An arginine on an exposed loop, between a cysteine and a second arginine, marked this site on a metal-binding protein from Parabacteroides. The binder was a helical miniprotein of 69 residues.

Target sequence: MIEYKSYDYTRTIPVDDYILRYRDERRFMAYCRECRRYGNSWSCPPFNDSEDYLSSFRNLLIVCTRITPVVLDVPDAVEAGQELMHRERSRLDKRLLALEEEYNGRAFYAGSCILCPWEECTRRSGKACRYPLRIRRSLEACGFDLGRTTSELFGIEMKWSENRNLPEYLLLVSGFLSDRETPIW

Starting binder: SRRERDRALSAEIQDMVFSGEFDEDRAEELIRQMSREAIEAFKEMAGHHPSLAANPFLHALLEQRLREM

Here is the predicted structure of the unmutated complex.
Amino acid sequence: MIEYKSYDYTRTIPVDDYILRYRDERRFMAYCRECRRYGNSWSCPPFNDSEDYLSSFRNLLIVCTRITPVVLDVPDAVEAGQELMHRERSRLDKRLLALEEEYNGRAFYAGSCILCPWEECTRRSGKACRYPLRIRRSLEACGFDLGRTTSELFGIEMKWSENRNLPEYLLLVSGFLSDRETPIW
Amino acid sequence: SRRERDRALSAEIQDMVFSGEFDEDRAEELIRQMSREAIEAFKEMAGHHPSLAANPFLHALLEQRLREM
Repeated sequence: MIEYKSYDYTRTIPVDDYILRYRDERRFMAYCRECRRYGNSWSCPPFNDSEDYLSSFRNLLIVCTRITPVVLDVPDAVEAGQELMHRERSRLDKRLLALEEEYNGRAFYAGSCILCPWEECTRRSGKACRYPLRIRRSLEACGFDLGRTTSELFGIEMKWSENRNLPEYLLLVSGFLSDRETPIW
Repeated sequence: SRRERDRALSAEIQDMVFSGEFDEDRAEELIRQMSREAIEAFKEMAGHHPSLAANPFLHALLEQRLREM
């Protein structure tokens, strides 16, 4: 088991301000069309339903999670990094769903869907999602610029691998819509 | 065609990321076969796509190859 520390940095911002400053649907949809998940994952574009949760709530809680491995030079850094990301996604997704019940809000997961193996998403075969009550979209799937989000709102830059080691830290960005100005994370 | 080859190479790399079985040596082999233009486009797309941006090893390999070209 790889030892690490994690910390959740939070900021609440009015939804309209976040949309104005950080959303670029046209640019990001062009990127999404080149991704293998486009049309093959229920958590990724294109979206057929027109539910606009962004217009239903006043505030967005943004959660930037920094994952810092204790040791970077490990035998299988890729496997270690994927394990850390998956463990933190499981923790974050559970907490976000609990917030939905507490605040009557709507969560954005910190990345693509992990409920099913990549090869087994039912969108690939034209069938409904197996977990319609648990699946959520991510902020970036809705056209938000996460690089600018972490850099400008949190002062945290993304880090990359060097010499095939784990990076100094990994980042995950989650969101939670509500009418509460300061939901308790 | 070259464009079709570049897209097939990118697709194989993405499948490794999404399956959770990313192999750096294999990815590097595939990247070496890609055109510079395709690598630049892939890096830009990957940096803005959630599943690919979360893989710091892929970004490092793309950057390394661009520096060599």

All structures and outcomes here were computed, and none was confirmed by experiment. The binder's first helix lay against that arginine, target R36, while its later helices reached target Y31, V78 and W160. Each variant was made from, and compared with, the best design so far, called the reference. Replacements always refer to the binder.

## S19I/A54M

Binder S19 grazed target W118 and E119, and A54 grazed target M85 and L170. The pair scored below the reference. I19 packed on target W118 and M54 reached L146, M158 and L171, but binder Q14 lost its hydrogen bonds to the target backbone, which may have outweighed the added packing.

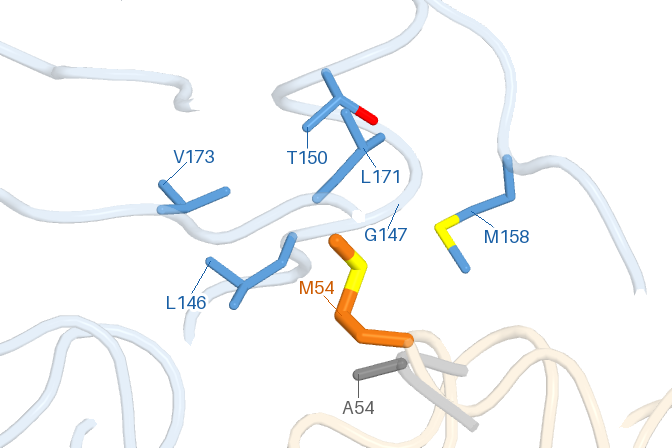
A54M near target L146, M158 and L171, with the old binder overlaid on the new pose, the old side chain gray, the new one orange and target residues blue. The close-ups each come from a single predicted structure, whose polar contacts are dashed; the description keeps to bonds found in a majority of the models.

## F18R/F57L

Binder F18 rested on target C35, R36, R37 and W118, and F57 on target A77, V78, S161 and L166. Replacing both was predicted to be very harmful, leaving no reliable pose. An arginine facing two target arginines could be repelled, though neither replacement was isolated.

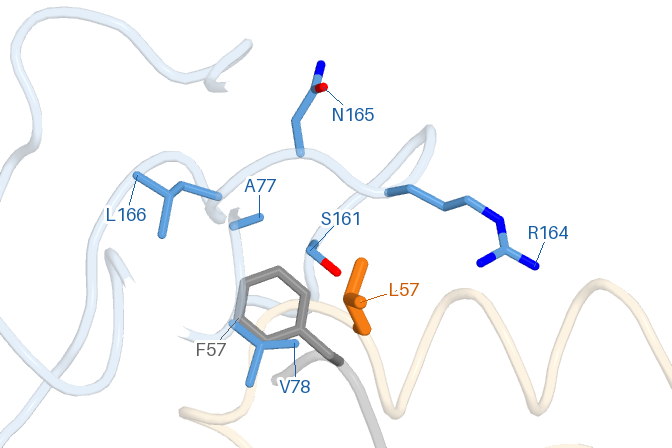
F57L with target A77, V78, S161 and L166.

## Q14D/E28S/L61F

Binder Q14 hydrogen-bonded to the backbone of target E34 and R36, E28 formed a salt bridge with target R164, and L61 brushed the same arginine. The variant scored far below the reference and could not be placed with confidence. Two polar anchors had changed together, so either might have mattered.

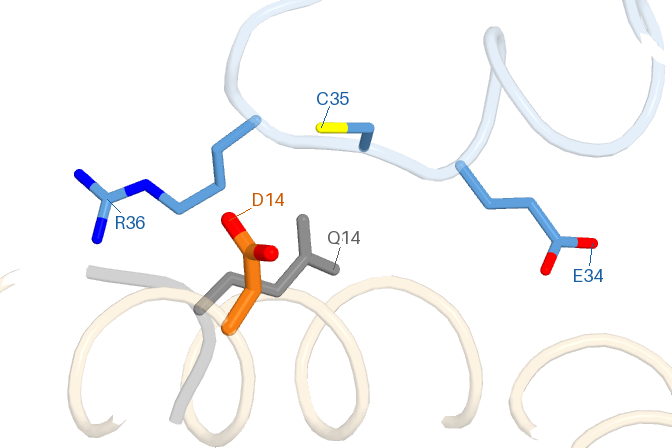
Q14D with target E34, C35 and R36.

## D15S/E44V

Binder D15 paired with target R36, while E44 packed on target Y31 and hydrogen-bonded to it. By the model, this variant was much less likely to bind. No dependable pose emerged; serine cannot keep the salt bridge, a plausible but unproven cause.

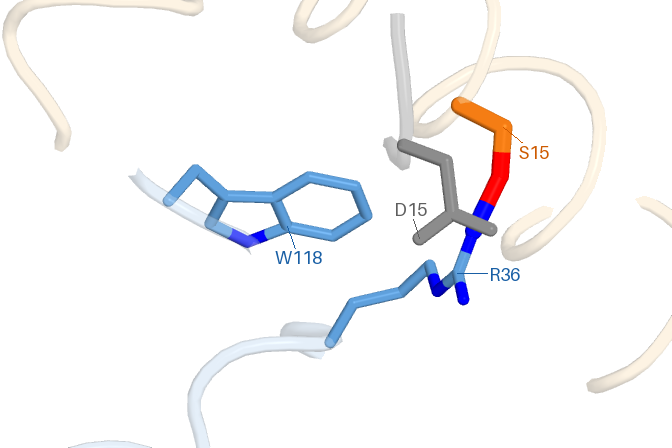
D15S with target R36 and W118.

## Q14K

Besides its hydrogen bonds, binder Q14 packed on target C35 and R36. Lysine alone was computed to be strongly unfavorable. It formed a salt bridge with target E34, but the backbone bonds vanished and binder F18 lost target R37 and W118. An ion pair was apparently a poor substitute for the amide's fit to the loop.

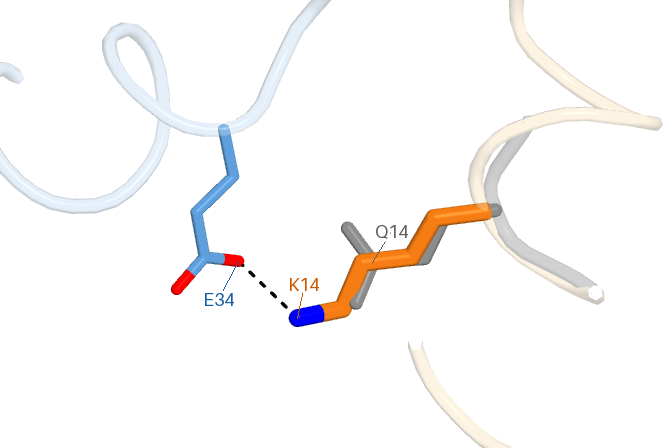
Q14K with target E34, the old binder overlaid on the new pose.

## F18H/P56S

Binder F18 covered the target's arginine loop, and P56 lay on target W160, P167 and L170. This variant fell far below the reference, with no trustworthy pose. Both replacements made a nonpolar contact more polar, probably weakening the packing.

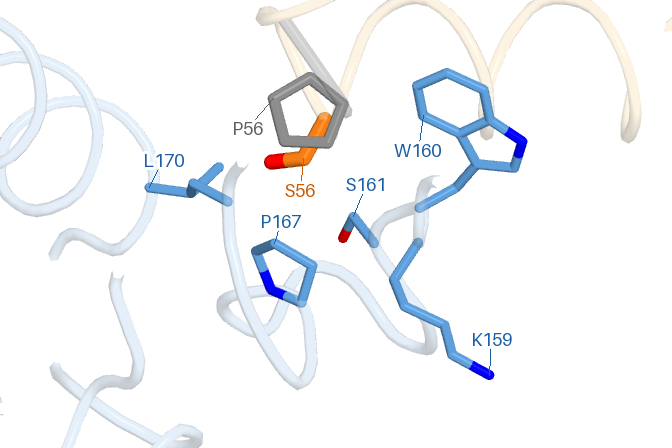
P56S near target W160, P167 and L170, the variant overlaid on the earlier pose.

## E44M

Binder E44 met only target Y31, through packing and a hydrogen bond. Methionine was predicted to be harmless but no improvement, and was not kept. It still packed on the ring, suggesting that the hydrogen bond was dispensable.

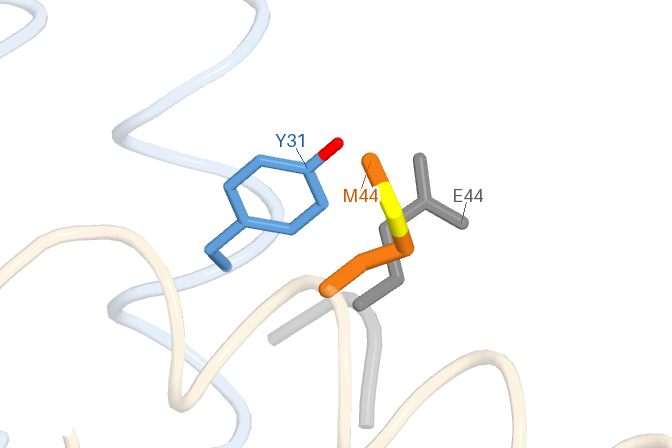
E44M with target Y31.

## A54I

The methyl of binder A54 only just reached target M85 and L170. Isoleucine scored above the reference and was carried forward. The pose shifted, and I54 packed on target G81, M85, P167 and L170, its backbone hydrogen-bonding to S161. The branched side chain seemed to fill a hydrophobic hollow, whereas the earlier methionine had ended up against different residues.

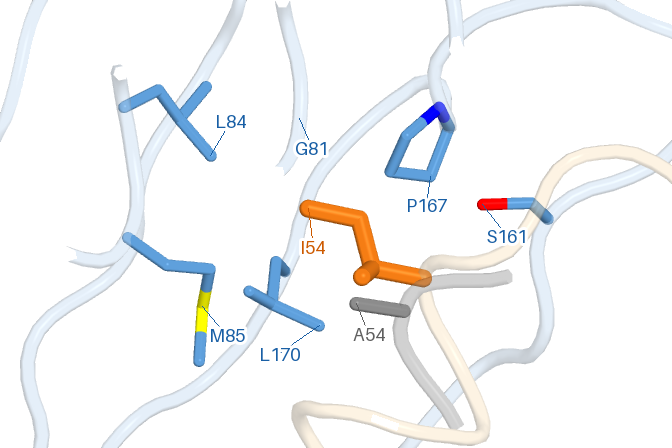
A54I among target G81, M85, P167 and L170, the old binder overlaid on the new pose.

## K43I

Binder K43, on the third helix, made only glancing contact with target W160. Its replacement was computed to be highly unfavorable. I43 had no consistent partner, and binder P50 lost its packing on target L172, but the contacts did not explain so large an effect.

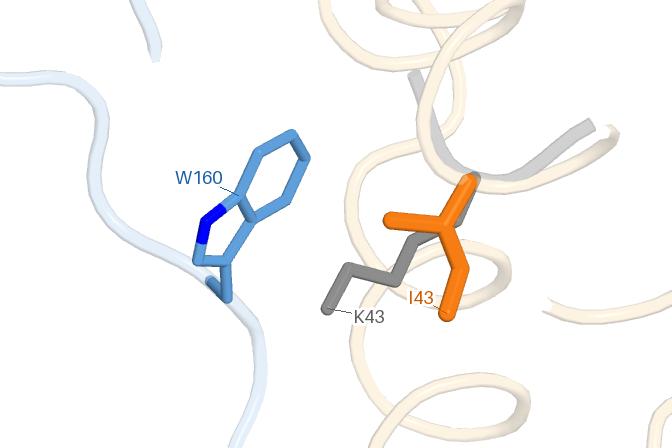
K43I with target W160.

## Q14E

Binder Q14 still held the backbone of target E34 and R36. Glutamate, despite its similar shape, was predicted to be severely harmful. The pose moved and E14 retained only packing on target C35. A carboxylate cannot donate hydrogen bonds as an amide does, which might also explain the aspartate result.

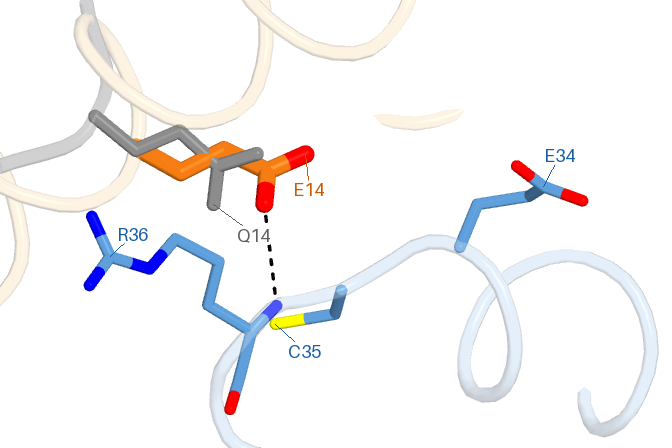
Q14E with target E34, C35 and R36.

## D15T/F18W/L52I

Binder D15 was salt-bridged to target R36, F18 lay on target R36, R37 and W118, and L52 skimmed target W160. Together the replacements scored far below the reference. In a shifted pose, T15 touched R36 without a salt bridge, W18 packed on target C35 and R37, and I52 made no lasting contact. Binder Q14 lost its backbone bonds, perhaps because the bulkier ring displaced the helix.

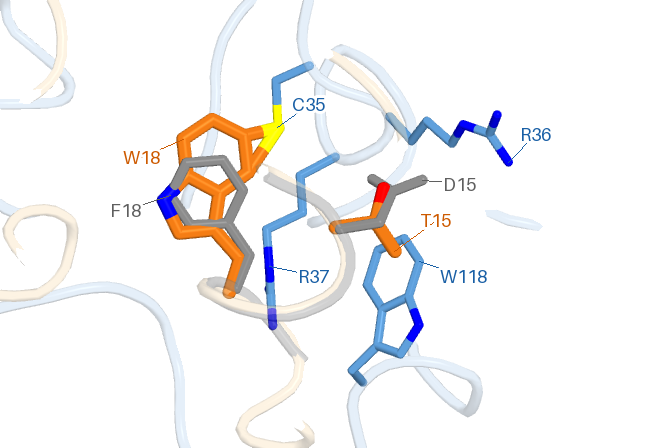
F18W and D15T with target C35, R36, R37 and W118, the old binder overlaid on the new pose.

## S51E/F57L

Binder S51 now scarcely reached target M85, and F57 packed on target V78 and R164. The combination was computed to be favorable and became the reference. E51 formed a salt bridge with target R37, while L57 kept both of the phenylalanine's partners. The new ion pair was a likely contributor, though not tested alone. Leucine's acceptance here also cast suspicion on F18R in the earlier pairing.

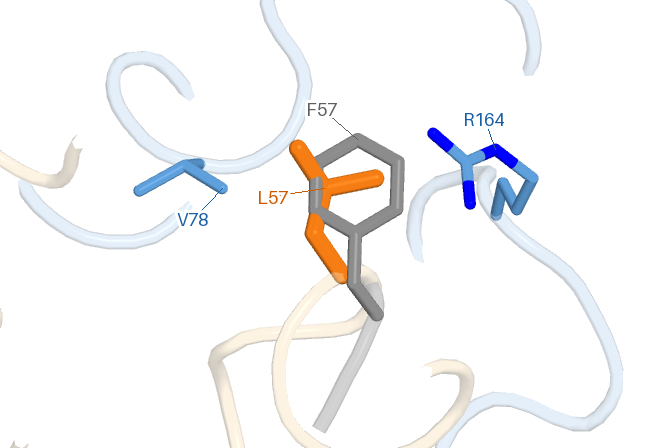
F57L with target V78 and R164.

## A11D/E21R/H49F

Binder A11 grazed target R36, E21 had no regular partner, and H49 packed on target C35. The model made this variant more likely to bind, and all three replacements were kept. D11 packed on target R36, R21 formed a salt bridge with target E119, and F49 settled against target Y31, C32 and E140. Better charge matching and broader aromatic packing could both have contributed.

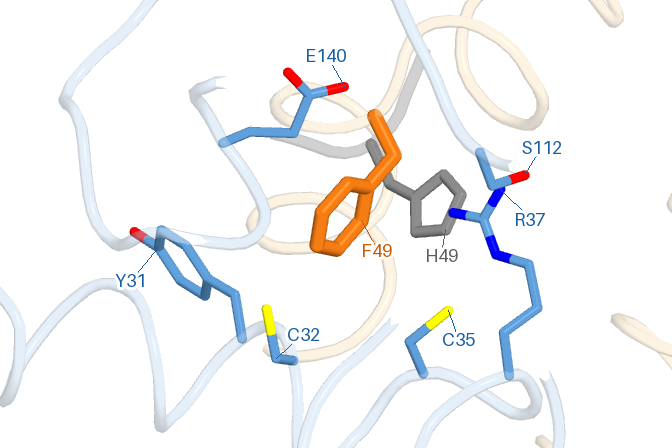
H49F with target Y31, C32, C35 and E140.

## H48F/A53Y/H59M

Binder H48 lay on target F28 and Y31, and A53 brushed target W160. H59 packed on that tryptophan and hydrogen-bonded to the backbone of target S161. The variant scored level with the reference, which stayed. F48 added target E140, Y53 reached M158, W160 and L170, and M59 kept only the packing. Losing the bridge from binder E51 to target R37 may have offset the gains.

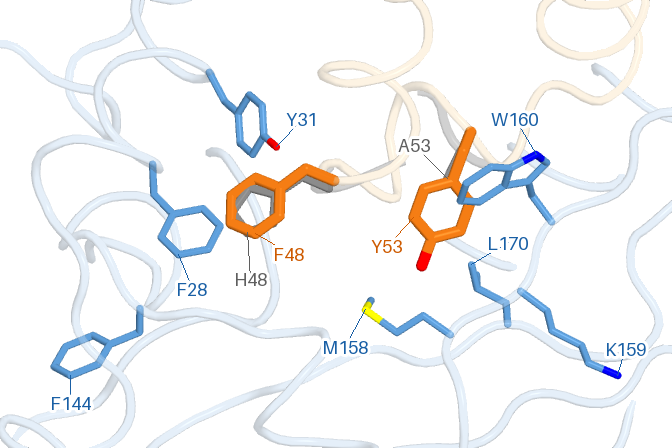
H48F and A53Y with target F28, Y31, M158, W160 and L170.

## H59Y

Binder H59, with its contacts to target W160 and S161, was next changed alone. Tyrosine was computed to be neutral and was not adopted. It packed on W160 without the hydrogen bond, so covering the indole seemed sufficient.

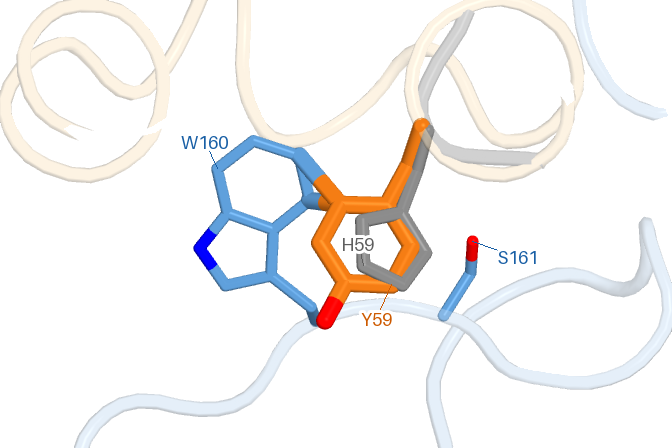
H59Y with target W160 and S161.

## R7Y/D15Q

Binder R7 hydrogen-bonded to the backbone of target R33 and packed on E34. D15 held target R36 by a salt bridge and W118 by a hydrogen bond. The pair was predicted to be harmful. Y7 hardly reached the target, and Q15 hydrogen-bonded to R36 and packed on W118. Binder D11 took over the salt bridge, apparently without making up for the losses.

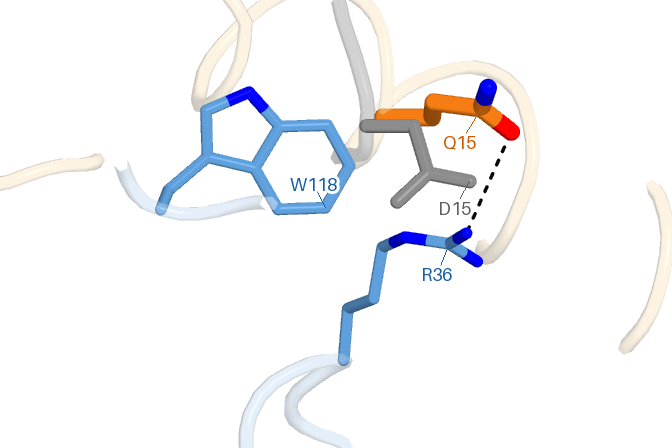
D15Q with target R36 and W118.

## E44L/P50T/A53G

Binder E44 contacted target Y31, P50 packed on target L172, and A53 skimmed target W160. These replacements scored about the same as the reference and were not retained. L44 stayed on Y31, T50 added target M85 and W160, and G53 remained marginal. These positions appeared fairly tolerant.

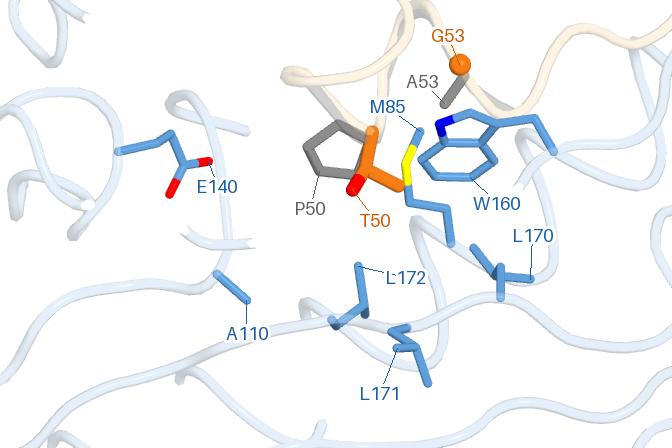
P50T and A53G with target M85, W160 and L172.

## D15E

Binder D15 linked target R36 and W118. Lengthening it was predicted to be neither helpful nor harmful, so aspartate stayed. E15 kept both partners and added a salt bridge to target R124. Charge seemed to matter more than length, since every variant with a neutral residue here had lost ground, though always alongside other replacements.

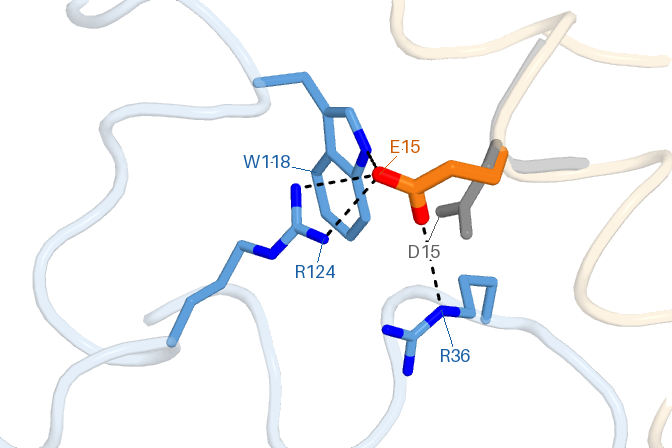
D15E with target R36, W118 and R124.

## What the target wants

The best design carried A11D/E21R/H49F/S51E/A54I/F57L and scored far above the start, with a confidently predicted interface.

Final binder: SRRERDRALSDEIQDMVFSGRFDEDRAEELIRQMSREAIEAFKEMAGHFPELAINPLLHALLEQRLREM

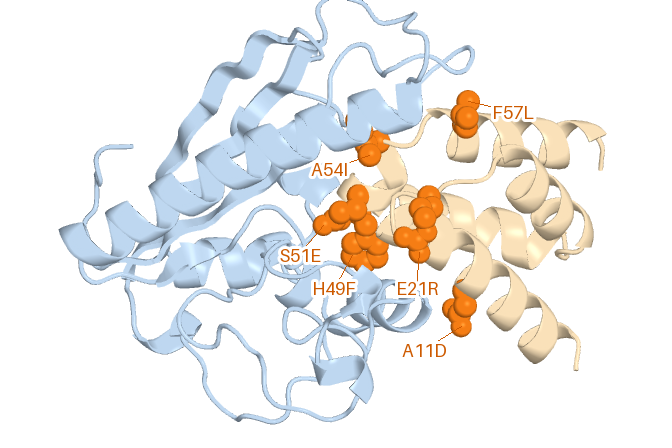
The final complex, target pale blue and binder pale orange, with side chains that differ from the start as orange spheres.

At the target's arginine loop, the predictions favored binder Q14 for backbone hydrogen bonds, an acid at 15 for target R36, and F18 across target C35 to R37 and W118. They also favored compact hydrophobic bulk at binder 54, where isoleucine was the only isolated gain, with P56 and L57 against target V78. Binder F49 on target Y31, E51 facing target R37 and R21 facing target E119 were favored as parts of combinations. Binder 44 and 59 accepted several side chains able to pack on target Y31 and W160, respectively.

The predictions argued most clearly against a charge at binder 14 and against K43I, and more tentatively against removing the acid at 15 or replacing F18. Extra contacts did not compensate in variants that loosened the hold on the arginine loop.